Substitutions in a nanobody designed against FilI

The target was the methanogenesis regulatory histidine kinase FilI from Methanothrix harundinacea.

Target sequence: RDRLLSASAAASYSLLVNYDIDQIIIDVLQLLGEAVEADRAYIFENQTVDGEVLMSQRYEWTKGEVEPQINNPVLQSLPYHPDSSTFYEIISRGRPYVGLVKDLPESERAYLAPQGIVSILIVPIFVEDRLWGFIGFDDCHRERFWSNGEISVLQVAAGSIGGAFIR

Starting nanobody, numbered sequentially along the chain: DVQLVESGGGLVQPGGSLRLSCAASGFTFSRYHMGWFRQAPGKEREFIGAISNSGGNTYYEVSEKGRFTISRDNSKNTLYLQMNSLRPEDTAVYYCAASHYWTESYEYDYWGQGTLVTVSS

The predicted pose of the binder on its target:
């Protein structure tokens, strides 16, 4: 369907022409989140501390009365735990991390289920061949299926977001 | 050890209907999401749709919505594809597949060998 493609194009244009990065990112998250009918859309940024990669939530959009996670201190400086979780291996190779929370390993369910997430999609954001972070989408109500068409468009949008962070 | 065996293919006239079955063995069927795919001669394999492990959710590619219905019976370890209003362009080998993940993005873990559907007058 064309609405996601249109939303991705509009998001990319906004990222190109505007200077207030914080407000533009929030507007982009709303635009994409509404187009995919998600309950939350968010961006995490990576940082490396003493050789360990940590992730921190930087931006969030929520639909209606869905509980926001932007002020959740557990989501700041959070390690990927690559020895006990495959999340980092999947997204660092450029692959989306996707599925139902009930189908995921316990180590990942422990972080996701308390947030009320039923279905999750994570798309990595690369800047100059480096995993800068990721954009994520939650469905807190449905066992939502994520098609290759949707994921492909969102991968292009993630690239545009990465480009904006270079600037 | 794992087997997915499609059946019910055959020759059908345009406008007709056909019901395909996929019998599963060698794994815990009720833990897997299932999908249907098809491949016409000389074409790439095409995703038709999927059904969740419980049967509570279905997904269809837009072009197939309304003509095809996916269902499953976990007590019989069987997946079904009901195809109505068949057209010559539906001629293909039809495959069932099983996945741990509710998405099209990852490769499916197990695949059947296929059943041929020919739509011709």
């Amino acid at each position: 369907r064309d609405r996601l493609l249109s939303a991705s194009a509009a998001a990319s244009y906004s990222l190109l022409v505007n200077y207030d990065i914080d407000q533009i990112i929030i507007d982009v998250l709303q635009l994409l989140g509404e187009a995919v009918e998600a309950d939350r859309a968010y961006i995490f940024e990576n940082q490396t501390v003493d050789g360990e990669v940590l992730m921190s939530q930087r931006y969030e959009w929520t639909k209606g009365e869905v509980e926001p996670q932007i002020n959740n201190p557990v989501l700041q400086s959070l390690p990927y735990h690559p020895d006990s979780s495959t999340f980092y291996e999947i997204i660092s190779r450029g692959r989306p991390y996707v599925g139902l929370v009930k189908d995921l390993p316990e180590s990942e369910r422990a972080y996701l289920a308390p947030q009320g997430i039923v279905s999750i999609l994570i798309v990595p954001i690369f800047v100059e061949d480096r995993l800068w972070g990721f954009i994520g989408f939650d469905d807190c109500h449905r066992e939502r299926f994520w098609s290759n068409g949707e994921i492909s468009v969102l991968q292009v949008a993630a690239g545009s977001i990465g480009g904006a962070f270079i600037r | 050890d794992v087997q997915l065996v499609e059946s019910g293919g055959g020759l059908v006239q345009p406008g007709g209907s056909l019901r395909l079955s996929c019998a599963a063995s060698g794994f815990t069927f009720s833990r897997y999401h299932m999908g249907w795919f098809r491949q016409a001669p000389g074409k790439e394999r095409e995703f038709i749709g999927a059904i969740s492990n419980s049967g509570g959710n279905t997904y269809y590619e837009v072009s197939e919505k309304g003509r095809f219905t996916i269902s499953r019976d976990n007590s019989k370890n069987t997946l079904y594809l009901q195809m109505n209003s068949l057209r010559p362009e539906d001629t293909a080998v039809y495959y069932c597949a099983a996945s741990h993940y509710w998405t099209e993005s990852y490769e499916y873990d197990y695949w059947g060998q296929g059943t041929l559907v020919t739509v011709s007058s």

All structures and effects came from comparing computed predictions, and none was measured.

The first variant carried Y59W in the nanobody's CDR2, and its binding was expected to stay level with the starting design. Tyr59 lay against the target's Phe145 and Ser147, and tryptophan covered the same pair. New contacts from the nanobody's His100 and Trp102 brought no clear benefit, so the starting design remained the reference, the best design so far.

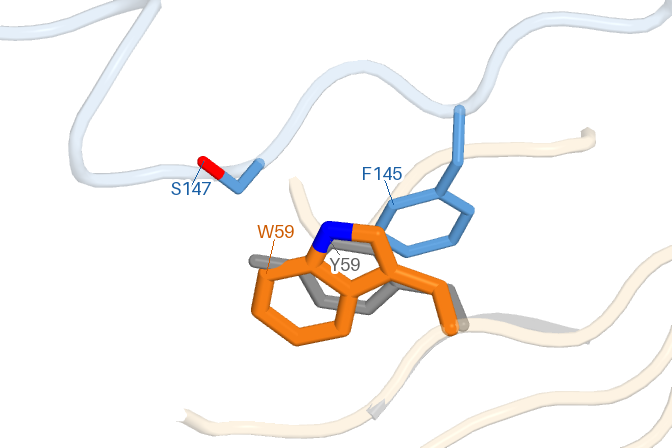
Y59W beside Phe145 and Ser147, with the old side chain in gray, the new one in orange and target residues in blue. Here and below, any dashes link polar atoms that lie close in one sampled model; some don't hold up in repeat predictions, and the text doesn't count them.

In CDR3, E104L was predicted to hinder binding severely. Glu104 had rested against the target's Phe145 and Asn148 and hydrogen bonded to the backbone of Asn148. With leucine, the complex could not be modelled reliably. A hydrocarbon side chain cannot make that bond, which may explain the loss.

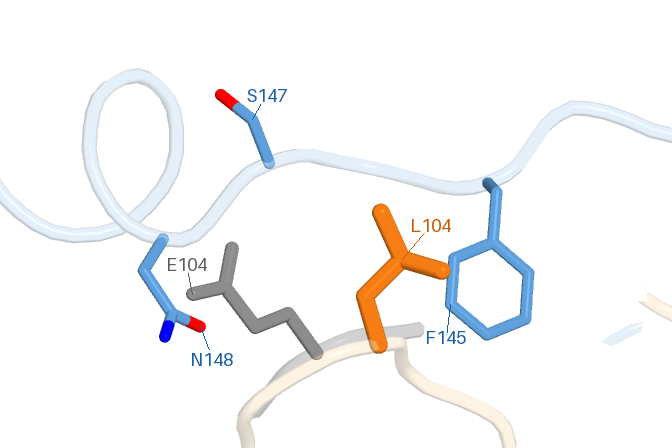
E104L with the target's Phe145, Ser147 and Asn148.

At the same position, E104D was predicted to favor complex formation strongly. Aspartate kept the contacts of glutamate and added one with the target's Ser147, while the nanobody's Ser105 and Tyr106 settled against the target's Asn148 and Pro96, respectively. A side chain shorter by one carbon may have let the loop sit closer without giving up its hydrogen bond. This variant became the reference.

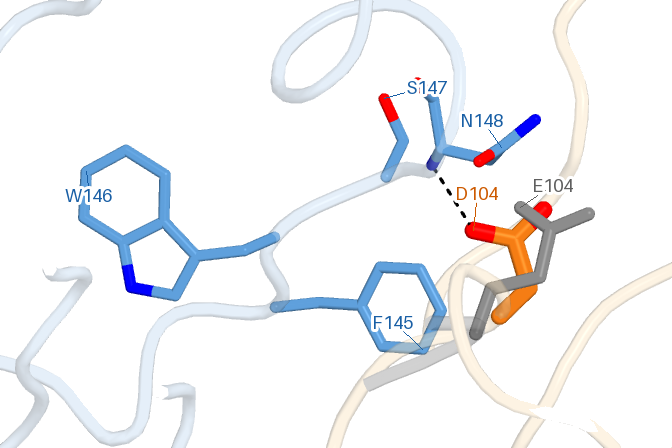
E104D with the target's Phe145, Trp146, Ser147 and Asn148.

The computed outcome for W102V in CDR3, set against the new reference, was a large loss. Trp102 had touched the target's Leu100 and Phe145 and hydrogen bonded to the backbone of Glu143. The valine variant had no dependable binding geometry, plausibly because this small side chain offers neither the reach nor a hydrogen bond donor.

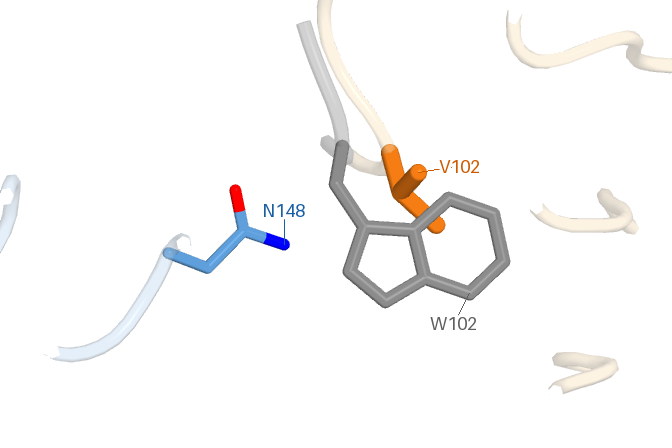
W102V near the target's Asn148, with the old binder laid onto the new pose.

With Y101N, also in CDR3, binding was expected to fall far below the reference. Tyr101 had only grazed the target's Arg95 and Val98, yet the variant could not be placed with confidence. Such light contacts do not explain the result, though the ring may have helped shape the loop.

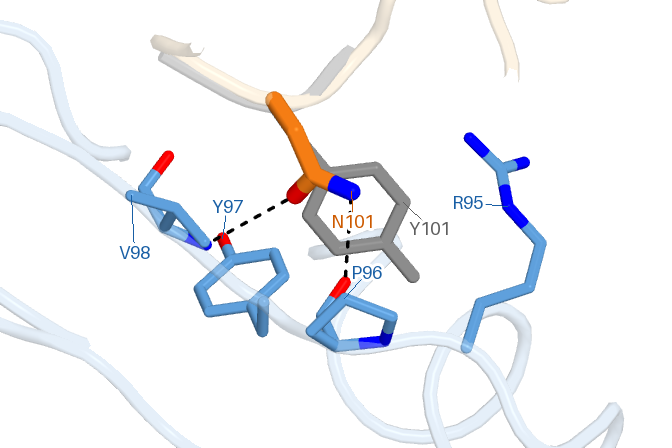
Y101N near target residues Arg95 to Val98, with the old binder overlaid on the new pose.

The CDR3 substitution S105W was modelled as neutral for binding. Ser105 had touched and hydrogen bonded to the target's Asn148. Tryptophan gave up the bond but spread across Pro96, Asn148, Ile151 and Gln155, while the nanobody's Tyr106 lost its packing against the target's Arg95 and Pro96. The gains and losses may have cancelled.

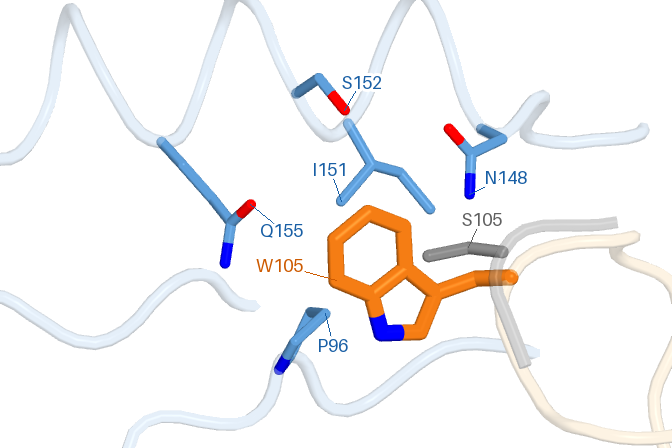
S105W with the target's Pro96, Asn148, Ile151, Ser152 and Gln155.

S105Y likely favored complex formation, according to the prediction. Tyrosine reached the same target residues as tryptophan and also hydrogen bonded to Gln155, and the neighboring Tyr106 lost its packing on Pro96 but kept Arg95. A ring with a polar tip seemed to suit this largely helical patch of mixed polarity. The substitution joined E104D in the reference.

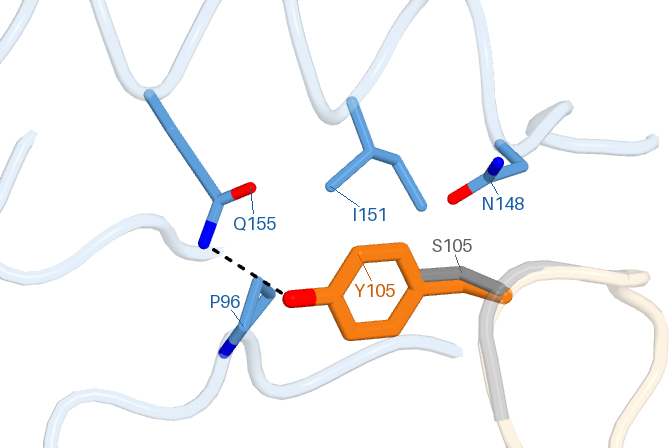
S105Y with the target's Pro96, Asn148, Ile151 and Gln155.

For N53Y in CDR2, the predicted result was a wash. Asn53 had hydrogen bonded to the target's Lys102 and Asp103, whereas tyrosine bonded to and leaned on Lys102 alone. Elsewhere, the nanobody gained contacts with the target's Arg1 and the Asp103 backbone, but its Asp104 drew away from Ser147. The trade appeared even, and the substitution was not kept.

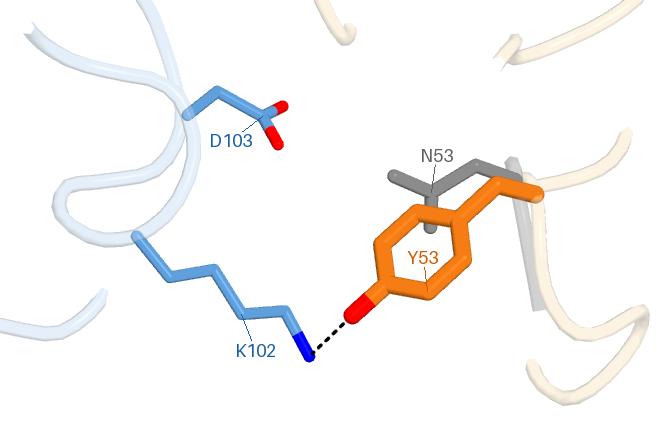
N53Y with the target's Lys102 and Asp103.

Once W102M was introduced in CDR3, binding was expected to drop sharply, and no trustworthy arrangement of the complex emerged. Methionine is hydrophobic and fairly long, but it lacks the flat ring that met the target's Leu100 and Phe145 and the NH that can bond to the Glu143 backbone. Hydrophobicity alone was apparently not enough.

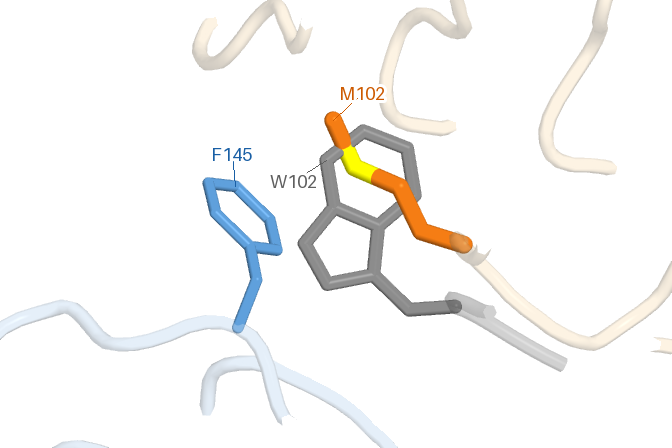
W102M near the target's Phe145, with the old binder superimposed on the new pose.

For this nanobody, D104N in CDR3 was predicted to neither help nor hinder binding. Asparagine kept the contact with the target's Phe145 and the bond to the Asn148 backbone, although packing against Ser147 and Asn148 fell away. This suggested that a short hydrogen bonding side chain mattered more than negative charge. Asp104 stayed in the reference.

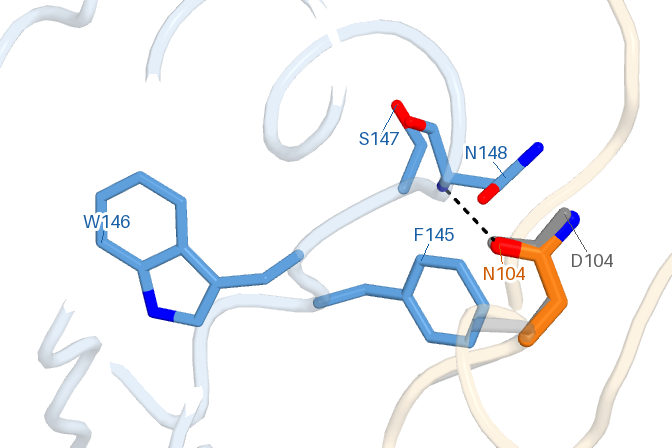
D104N with the target's Phe145, Trp146, Ser147 and Asn148.

Back in CDR2, N53D was computed to favor the complex. Aspartate replaced asparagine's hydrogen bonds to the target's Lys102 and Asp103 with a salt bridge to Lys102, and the nanobody's Ala50 came into contact with the target's Phe145. Attraction to the lysine presumably outweighed repulsion from the target's nearby Asp103 and Glu143. N53D was carried forward with E104D and S105Y.

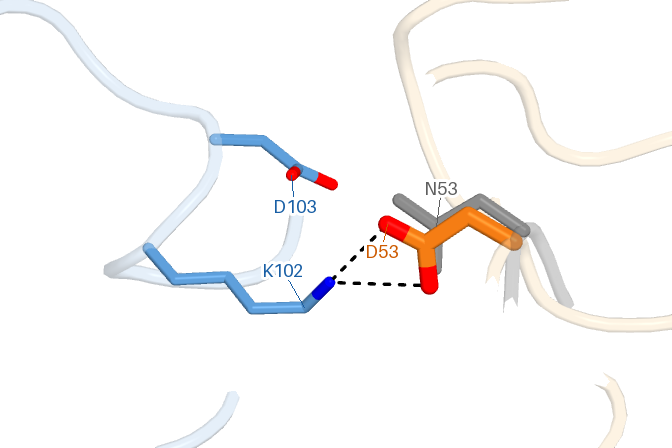
N53D with the target's Lys102 and Asp103.

Compared with that reference, the modelled outcome for W102R in CDR3 was a loss. Arginine preserved tryptophan's contacts with the target's Leu100, Phe145 and Glu143 backbone, and added a bond between its own backbone and that of Trp146. Its length and flat, hydrogen-donating tip may explain why the setback was milder than with valine or methionine. However, the nanobody's His33 and Asn57 lost their bonds to the target's Asp103 and Glu143, a possible source of the cost.

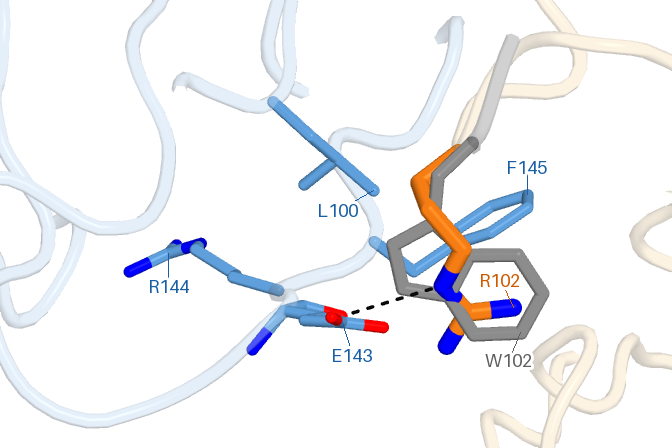
W102R with the target's Leu100, Glu143, Arg144 and Phe145.

With H100R in CDR3, binding was expected to match the reference. His100 had hydrogen bonded to the backbone of the target's Asp103, which arginine merely brushed, and the nanobody's Tyr105 lost hold of the target's Gln155. The contacts do not explain why these losses mattered so little. Histidine was retained.

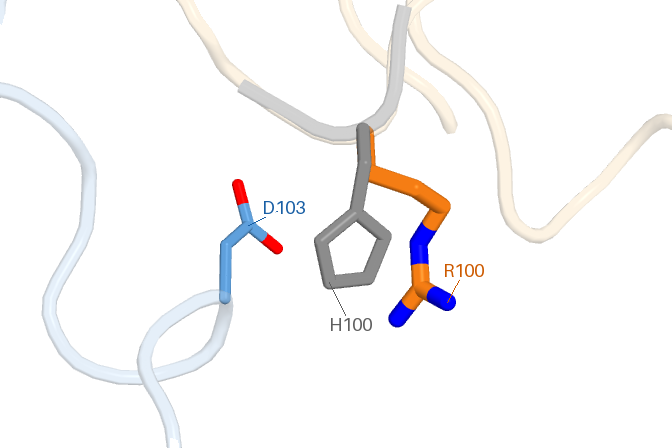
H100R with the target's Asp103.

In CDR1, H33R was predicted to hinder binding greatly. His33 had hydrogen bonded to the target's Asp103, and with arginine the nanobody's placement became uncertain. Although arginine can pair with aspartate, it may have been too long for this site.

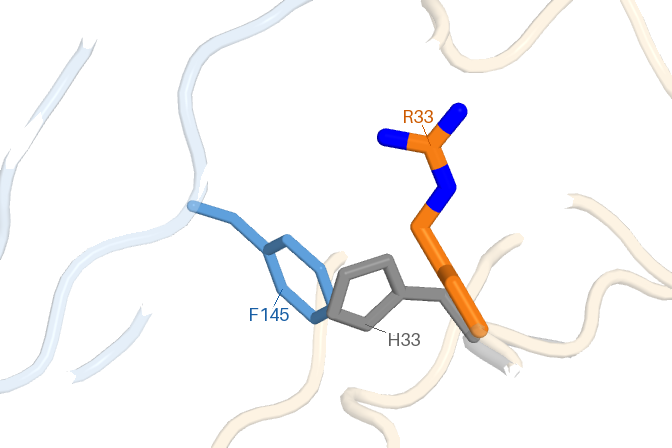
H33R near the target's Phe145, with the old binder laid over the new pose.

The best design overall was N53D/E104D/S105Y, which had a confidently modelled interface and was predicted to bind far better than the starting nanobody.

Final sequence: DVQLVESGGGLVQPGGSLRLSCAASGFTFSRYHMGWFRQAPGKEREFIGAISDSGGNTYYEVSEKGRFTISRDNSKNTLYLQMNSLRPEDTAVYYCAASHYWTDYYEYDYWGQGTLVTVSS

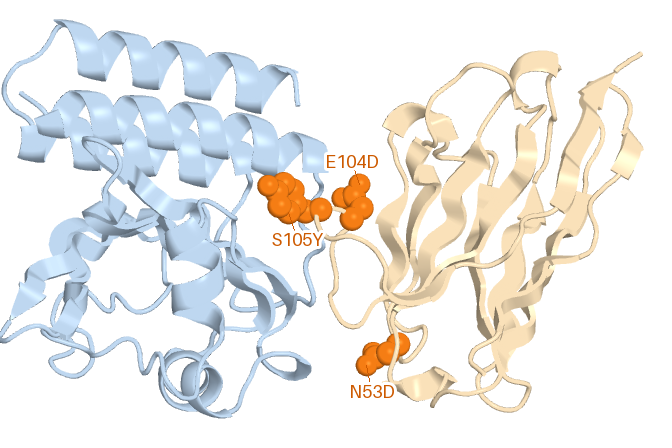
The final complex, with the target in pale blue, the nanobody in pale orange and the side chains of N53D/E104D/S105Y as orange spheres.

Taken together, the predictions favored an interface built around the target's Phe145, surrounded by the nanobody's Phe47, Ala50, Tyr59, Trp102 and Asp104. In CDR3 they preferred tryptophan at 102, a short hydrogen bonding residue such as aspartate or asparagine at 104, and tyrosine at 105 to reach the target's Ile151 and Gln155, while Thr103 and Tyr106 bonded to the target's backbone. Facing the target's Lys102 and Asp103, they favored aspartate at 53 and histidine at 33. Extra bulk at 53, 59 or 100 offered no predicted advantage. The choices to avoid were valine, methionine or arginine at 102, leucine at 104, asparagine in place of Tyr101, and arginine at 33.